User: What chemical problem does this site on the DNA-directed RNA polymerase sigma-70 factor of Fulvitalea axinellae pose for a 76-residue minibinder?

Target: MLRFHAPIVIRMMTKEKRLEKQLIALSGKLLRYIRRFIHGPDAEDVLQEVYMKLWGSKNTLSKIENLDAYSFRMARNICLNQIRRTNFVREHGPDIPFQAKDTENTVYFNETERIIADVFAMLPPQQAEVMHLKSFDGLENKEIAEVTGLNTEHIRVVVSRARKKIREELEKIHSHEVI

Starting binder: MRYKYEVKQDPEDPNKGTVTITDTETGKSWTYPYDKADYDVSEWENFKEIIVDEALAKAMVEDGVDPDDAEDIEEV

Co-folded model of the target and the binder:
């Protein structure tokens, strides 16, 4: 026999309030990721477009197993579409548009974060994007697969090779610093 | 290094070729065709990185080796 208490039911958050709270929590990570593709104020416009699209789909969002991965995938697609339009007009542009460093914002919270960002800039672009999603955004390999379109075995190879390269580069930095 | 790779472009079609992954411990190899037209990447070094990682993952799975054990791979 199920027992319901009206006060408890009344205090439950609405689906809309829950979605808004999740999107607010994601906004910093999404904007950081978007800024690897899009520079300047256009990055904030992409974030707003992501929000408008998610809010317009709110009635179907309860069927989405992972809102974070879905949001990152949408952001990625909007960024790539915008870059394609720009490259079409200019005829030239980067092949893999993800940039490991945010050249417009170089402020770091701590020395470890700065070193990691510098090492990520040395990675091939595909490895740098995968590792950003994993290390900075906290996505699991399945989620990264949903965002990037790579299969999980491919991502596991990329992660394994990138981690080895990061270790090697960190060891070089340590070896060149006077202790 | 356990695995090495060799990329061979088709001399008659610059967009096509093969990637061969070789297990240097056993001598086994796996060869996978590619078509650059299937990818939205034009620069050769970026394209090569993608198809080598893809081929390595396929070879390791077929070999029964854990993809989490992947290391740097160098050209033959």
């Amino acid at each position: 026999m199920l027992r319901f208490h009206a006060p408890i039911v009344i205090r439950m958050m609405t689906k809309e309030k829950r979605l808004e709270k999740q999107l607010i929590a994601l906004s910093g990570k999404l904007l950081r990721y978007i800024r690897r593709f899009i520079h300047g104020p256009d990055a904030e416009d992409v974030l707003q477009e992501v929000y408008m699209k998610l809010w317009g789909s709110k009635n179907t969002l309860s069927k989405i197993e992972n809102l974070d991965a879905y949001s990152f995938r949408m952001a990625r697609n909007i960024c790539l579409n915008q870059i394609r339009r720009t490259n079409f007009v200019r005829e030239h542009g980067p092949d893999i548009p993800f940039q490991a460093k945010d050249t417009e914002n170089t402020v770091y919270f701590n020395e470890t974060e700065r070193i990691i960002a510098d090492v990520f800039a040395m990675l091939p672009p595909q490895q740098a994007e995968v590792m950003h999603l994993k290390s900075f955004d906290g996505l699991e390999n399945k989620e990264i697969a949903e965002v990037t379109g790579l299969n999980t075995e491919h991502i596991r190879v990329v992660v394994s090779r990138a981690r080895k390269k990061i270790r090697e580069e960190l060891e070089k930095i340590h070896s060149h610093e006077v202790i | 290094m356990r695995y090495k790779y060799e990329v061979k472009q088709d001399p008659e079609d610059p967009n096509k070729g093969t990637v061969t992954i070789t297990d240097t411990e056993t001598g086994k190899s796996w060869t996978y065709p590619y078509d650059k037209a299937d990818y939205d990447v034009s620069e050769w070094e970026n394209f090569k990185e993608i198809i080598v990682d893809e081929a390595l993952a396929k070879a390791m799975v077929e070999d029964g080796v854990d993809p989490d054990d992947a290391e740097d791979i160098e050209e033959v």

Advisor: The site mixes helices rich in arginine and lysine with exposed valines and proline-bearing loops, so a binder must cover nonpolar patches without burying unpaired charges. All structures and binding effects here are computed, not measured. Each candidate is compared with the parent, the best design so far.

User: How does a candidate with binder edits Glu49→Arg and Ile50→Leu compare with the parent?

Advisor: It is predicted to fall short. Both helix positions keep their target partners, Pro124 and Gln126 respectively, and Leu50 adds Gln127. However, binder Glu43 loses target Asp95, and binder Asp53 loses target Val158. Arginine may suit this basic surface poorly, though neither edit is tested alone.

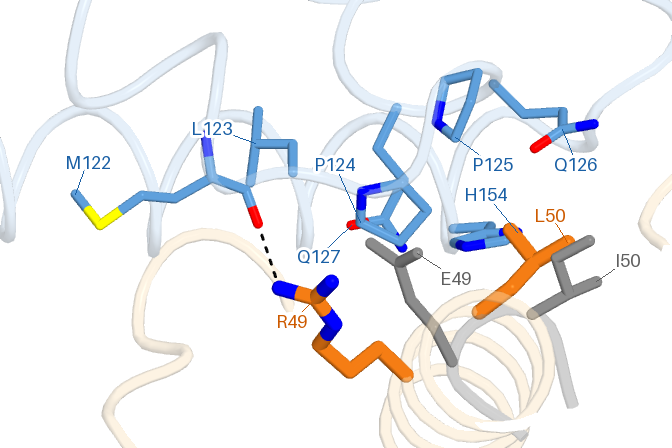
Glu49→Arg and Ile50→Leu near target Pro124, Gln126 and Gln127, with old side chains gray, new ones orange and target residues blue. Each close-up shows one of several predicted models, with close polar atoms joined by dashes; the description keeps to bonds found in a majority of the models.

User: Can I order Asp68→Glu with Ala70→Gln without losing binding?

Advisor: No, predicted binding drops. In this binder loop, Asp68 forms a salt bridge with target Arg156 and a backbone hydrogen bond to Ser160, whereas the longer Glu68 merely rests against Arg156. Gln70 loses alanine's contacts with target Val157 and Ser160. The loop seems to need short side chains here.

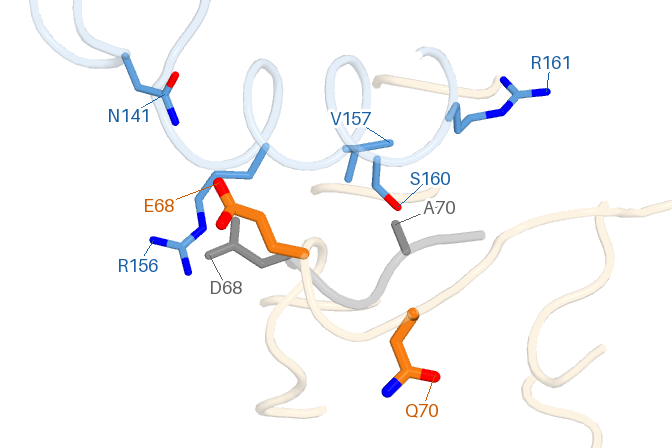
Asp68→Glu and Ala70→Gln near target Arg156, Val157 and Ser160.

User: Should I expect Glu71→Asp with Asp72→Gln to boost binding?

Advisor: Yes, a boost is predicted, and this candidate becomes the parent. Glu71 only grazes the target, but Asp71 forms a salt bridge with Arg167 and backbone hydrogen bonds to Ser160 and Lys164. Gln72 gives up contact with target Lys164 but removes a negative charge beside target Glu168. Relieving that repulsion may help the loop settle.

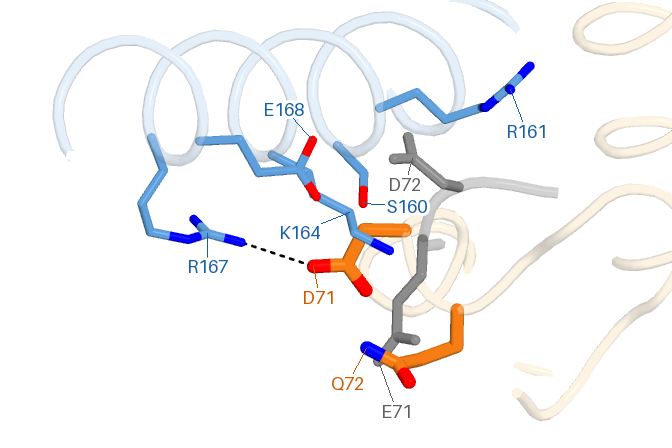
Glu71→Asp and Asp72→Gln near target Ser160, Lys164, Arg167 and Glu168.

User: Do Glu54→Leu and Asp68→Ser improve complementarity?

Advisor: No, modelled binding worsens greatly, with no reliable placement on the target. In the parent, Glu54 on the binder's helix lies against target His154, and Asp68 pairs with target Arg156. Removing both carboxylates plausibly weakens attraction to this basic face.

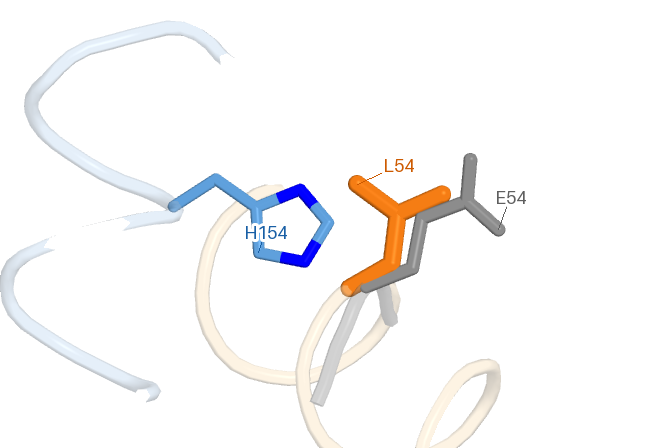
Glu54→Leu by target His154, with the variant overlaid on the parent's pose.

User: Would Ala70→Lys with Ile73→Glu raise or lower binding?

Advisor: Lower it sharply, the predictions suggest, and the docking becomes uncertain. Ala70 normally meets target Val157, while Ile73, on a binder strand, leans on target Arg161. Lysine may crowd the valine, and glutamate, despite its complementary charge, may replace isoleucine's nonpolar surface poorly.

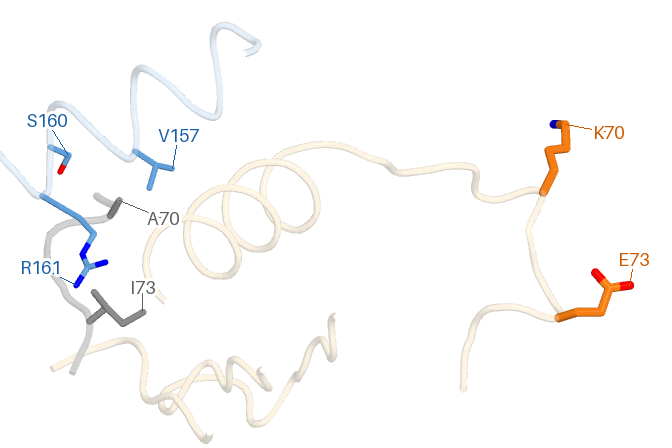
Ala70→Lys and Ile73→Glu near target Val157 and Arg161, overlaid on the parent's pose.

User: How does Asn46→Glu with Glu54→Asn compare with the parent?

Advisor: It falls far short in predicted affinity, and no dependable complex emerges. The parent's helix sets Asn46 against target Ile96 and Pro125, a nonpolar spot that may disfavor charge. Asn54 is also shorter than the glutamate that meets target His154, and uncharged.

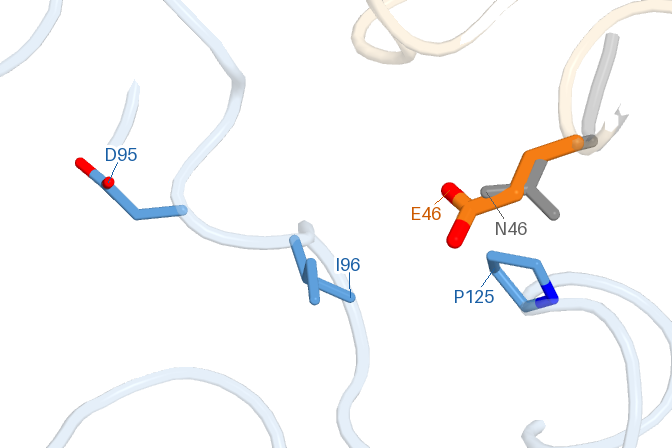
Asn46→Glu near target Asp95, Ile96 and Pro125.

User: Can I order Glu54→Leu with Ala70→Val without losing binding?

Advisor: No, expect a large drop. The binder docks differently: Leu54 leaves target His154 for Glu20 and Ile24, and Val70 leaves target Val157 for the target's Glu49 and Met52. The added hydrophobic surface may encourage this competing arrangement.

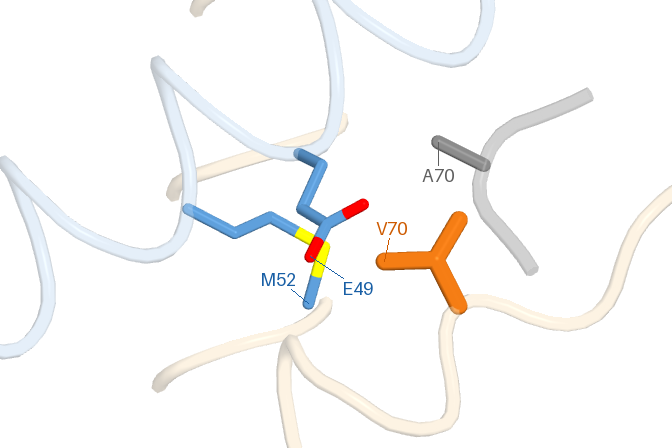
Ala70→Val near target Glu49 and Met52, with the old binder overlaid on the new pose.

User: Should I expect Glu49→Trp with Asp68→Trp to boost binding?

Advisor: No, expect a steep decline, with the binder's position unresolved. In this parent, Glu49 touches target Pro124 and pairs with Arg161, while Asp68 pairs with target Arg156. Bulky, neutral tryptophans cannot reproduce those salt bridges.

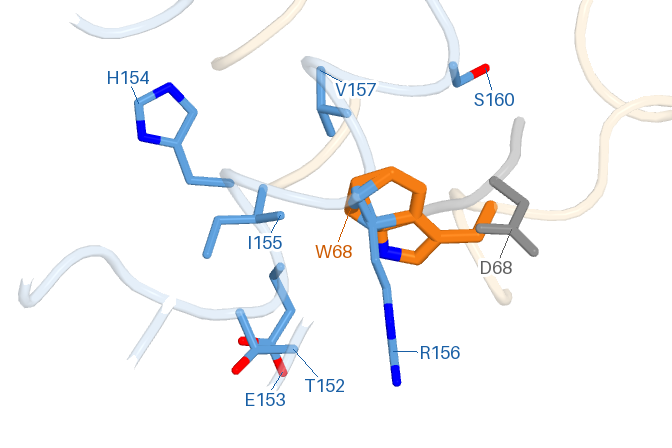
Asp68→Trp near target Arg156, Val157 and Ser160.

User: Do Glu54→Asp and Asp69→Tyr improve complementarity?

Advisor: No, computed binding is much worse. Asp54 stays against target His154 and gains hydrogen bonds to it and Gln126. Tyr69 finds no stable partner, where loop residue Asp69 brushes target Ser160. Elsewhere, binder Ser42, Asn46 and Pro67 lose contacts with target Asp95, Ile96 and Glu153, respectively. Those losses may outweigh the local gain.

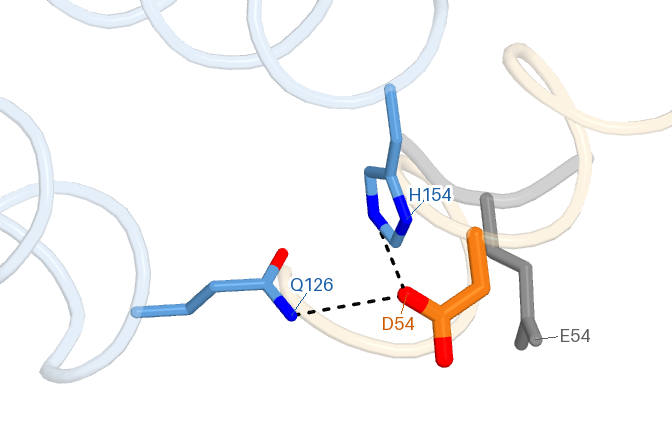
Glu54→Asp near target Gln126 and His154.

User: Would Glu43→Lys with Val52→Leu raise or lower binding?

Advisor: Lower it considerably, according to the prediction. Lysine might seem a good match for target Asp95, but loop residue Glu43 meets it partly through a backbone hydrogen bond, and Lys43 holds no lasting contact. Neither does Leu52, where valine skims target Arg161. The binder shifts, and its Ile50 leaves target Gln126.

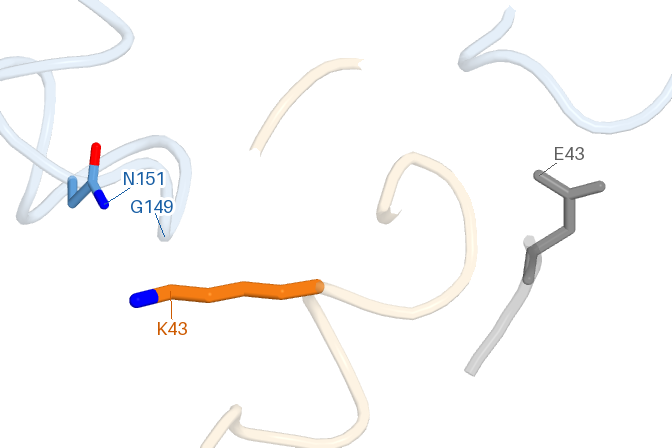
Glu43→Lys near target Gly149 and Asn151, with the old binder overlaid on the new pose.

User: How does Asn46→Asp with Asp71→Glu compare with the parent?

Advisor: Its predicted affinity is lower. Glu71 preserves aspartate's contacts with target Ser160, Lys164 and Arg167. Asp46 keeps target Pro125 but loses Ile96, and the salt bridge from binder Asp68 to target Arg156 disappears. Charge at position 46 is a plausible cause, though unproven.

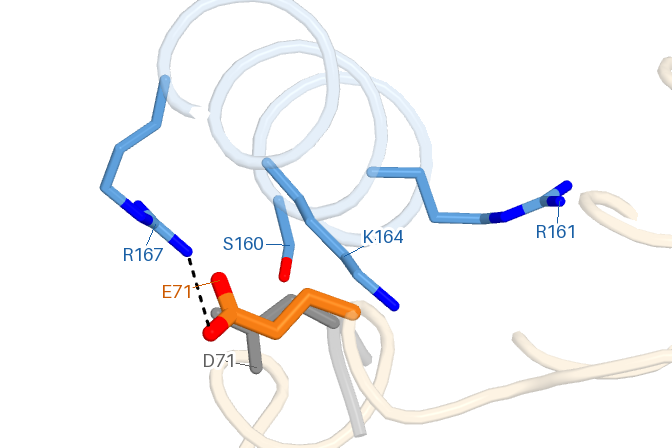
Asp71→Glu near target Ser160, Lys164 and Arg167.

User: Can I order Leu56→Ile with Ile73→Arg without losing binding?

Advisor: No, predicted binding falls steeply, leaving no trustworthy arrangement. Leu56 covers target Val157 from the binder's helix, and isoleucine branches closer to the backbone, possibly spoiling that fit. Arg73 would put a positive charge where isoleucine touches target Arg161.

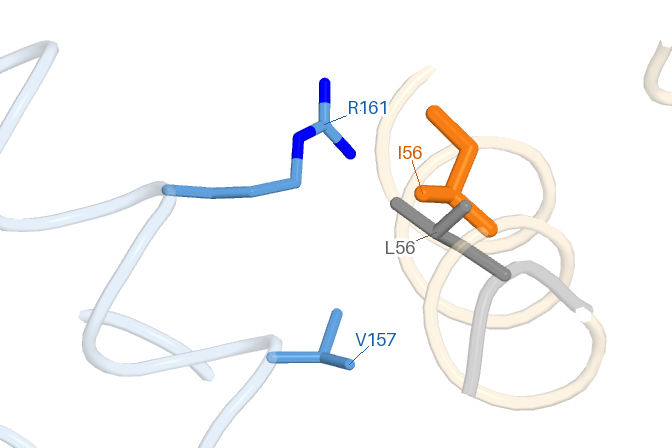
Leu56→Ile near target Val157 and Arg161, overlaid on the parent's pose.

User: Should I expect Asn46→Arg with Glu54→Asn to boost binding?

Advisor: No, expect a major decline, without a well-defined complex. Arginine puts bulk and charge where Asn46 meets target Ile96 and Pro125. This candidate shares Asn54, opposite target His154, with the Glu46 candidate, so that edit could account for both results.

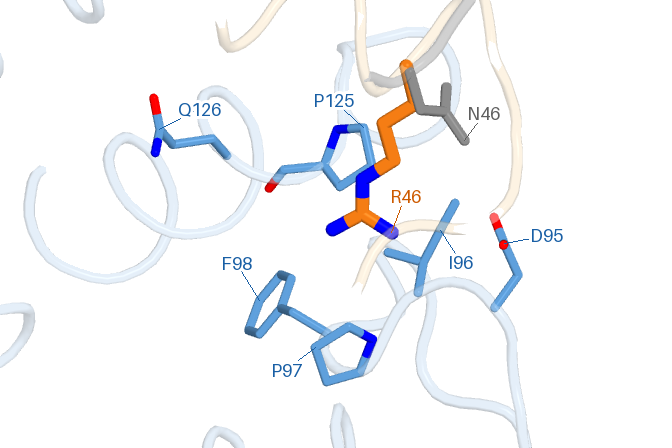
Asn46→Arg near target Ile96 and Pro125, overlaid on the parent's pose.

User: Do Pro67→Val and Ile73→Thr improve complementarity?

Advisor: No, modelled binding deteriorates markedly, and the placement is unreliable. Pro67 sits against target Glu153 and Arg156, and its ring may brace the binder's loop in a way valine cannot. Threonine offers target Arg161 less nonpolar surface than isoleucine does.

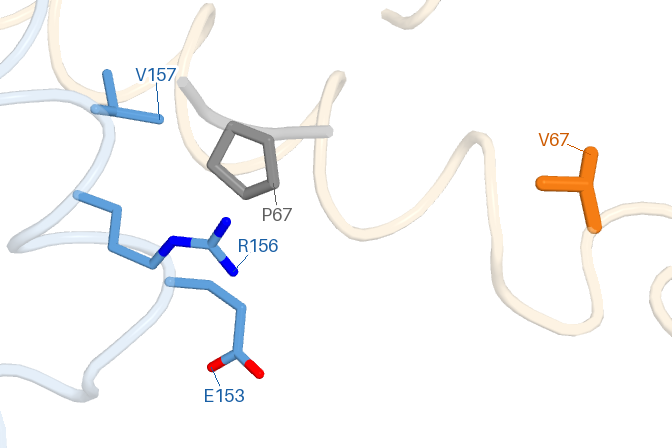
Pro67→Val near target Glu153 and Arg156, overlaid on the parent's pose.

User: Would Ile50→Glu with Asp71→Glu raise or lower binding?

Advisor: Raise it, the predictions say, so both edits carry forward. Glu50 rests on target Gln126 as isoleucine does, Glu71 retains target Ser160, Lys164 and Arg167, and binder Pro67 loses target Glu153. These contacts do not explain the gain, although extra negative charge may suit the basic site.

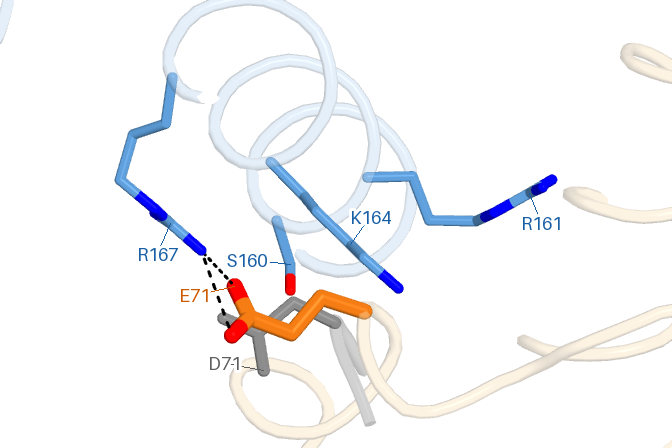
Asp71→Glu near target Ser160, Arg161, Lys164 and Arg167.

User: Which design is best overall?

Advisor: That last candidate, which has a confidently modelled interface and is predicted to bind far better than the start. Position 71 is glutamate again, so the net edits are Ile50→Glu and Asp72→Gln.

Final binder: MRYKYEVKQDPEDPNKGTVTITDTETGKSWTYPYDKADYDVSEWENFKEEIVDEALAKAMVEDGVDPDDAEQIEEV

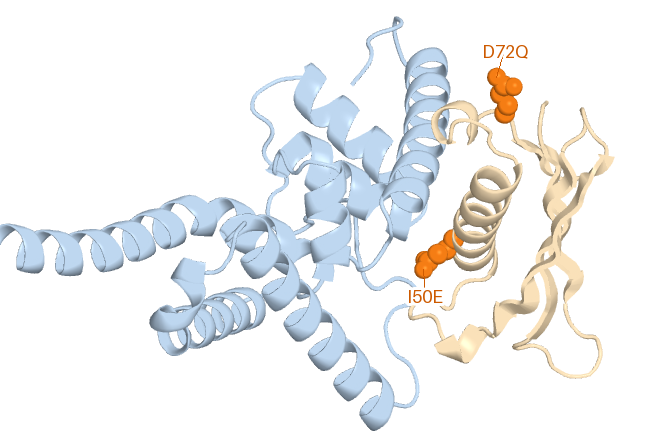
The final complex, with the target pale blue, the binder pale orange and side chains differing from the start as orange spheres.

User: What does this target want from a binder?

Advisor: The predictions favor acidic side chains facing its basic ones: binder Asp40 at target Arg84, Glu49 at Arg161 and Lys165, Asp53 at Arg161, Asp66 and Asp68 at Arg156, and either acid at position 71 at Arg167. Binder Leu56, Ala57 and a small Ala70 cover target Val157, while Pro67 and Ile73 supply nonpolar contact with target Arg156 and Arg161. Also favored in the binder are neutral Asn46 by target Pro125, Glu50 by Gln126 and Glu54 by His154.

Avoid added positive charge, larger residues at binder positions 68 and 70, replacing Glu54, and an acid at position 72 near target Glu168. Because every candidate pairs edits, these preferences remain inferences.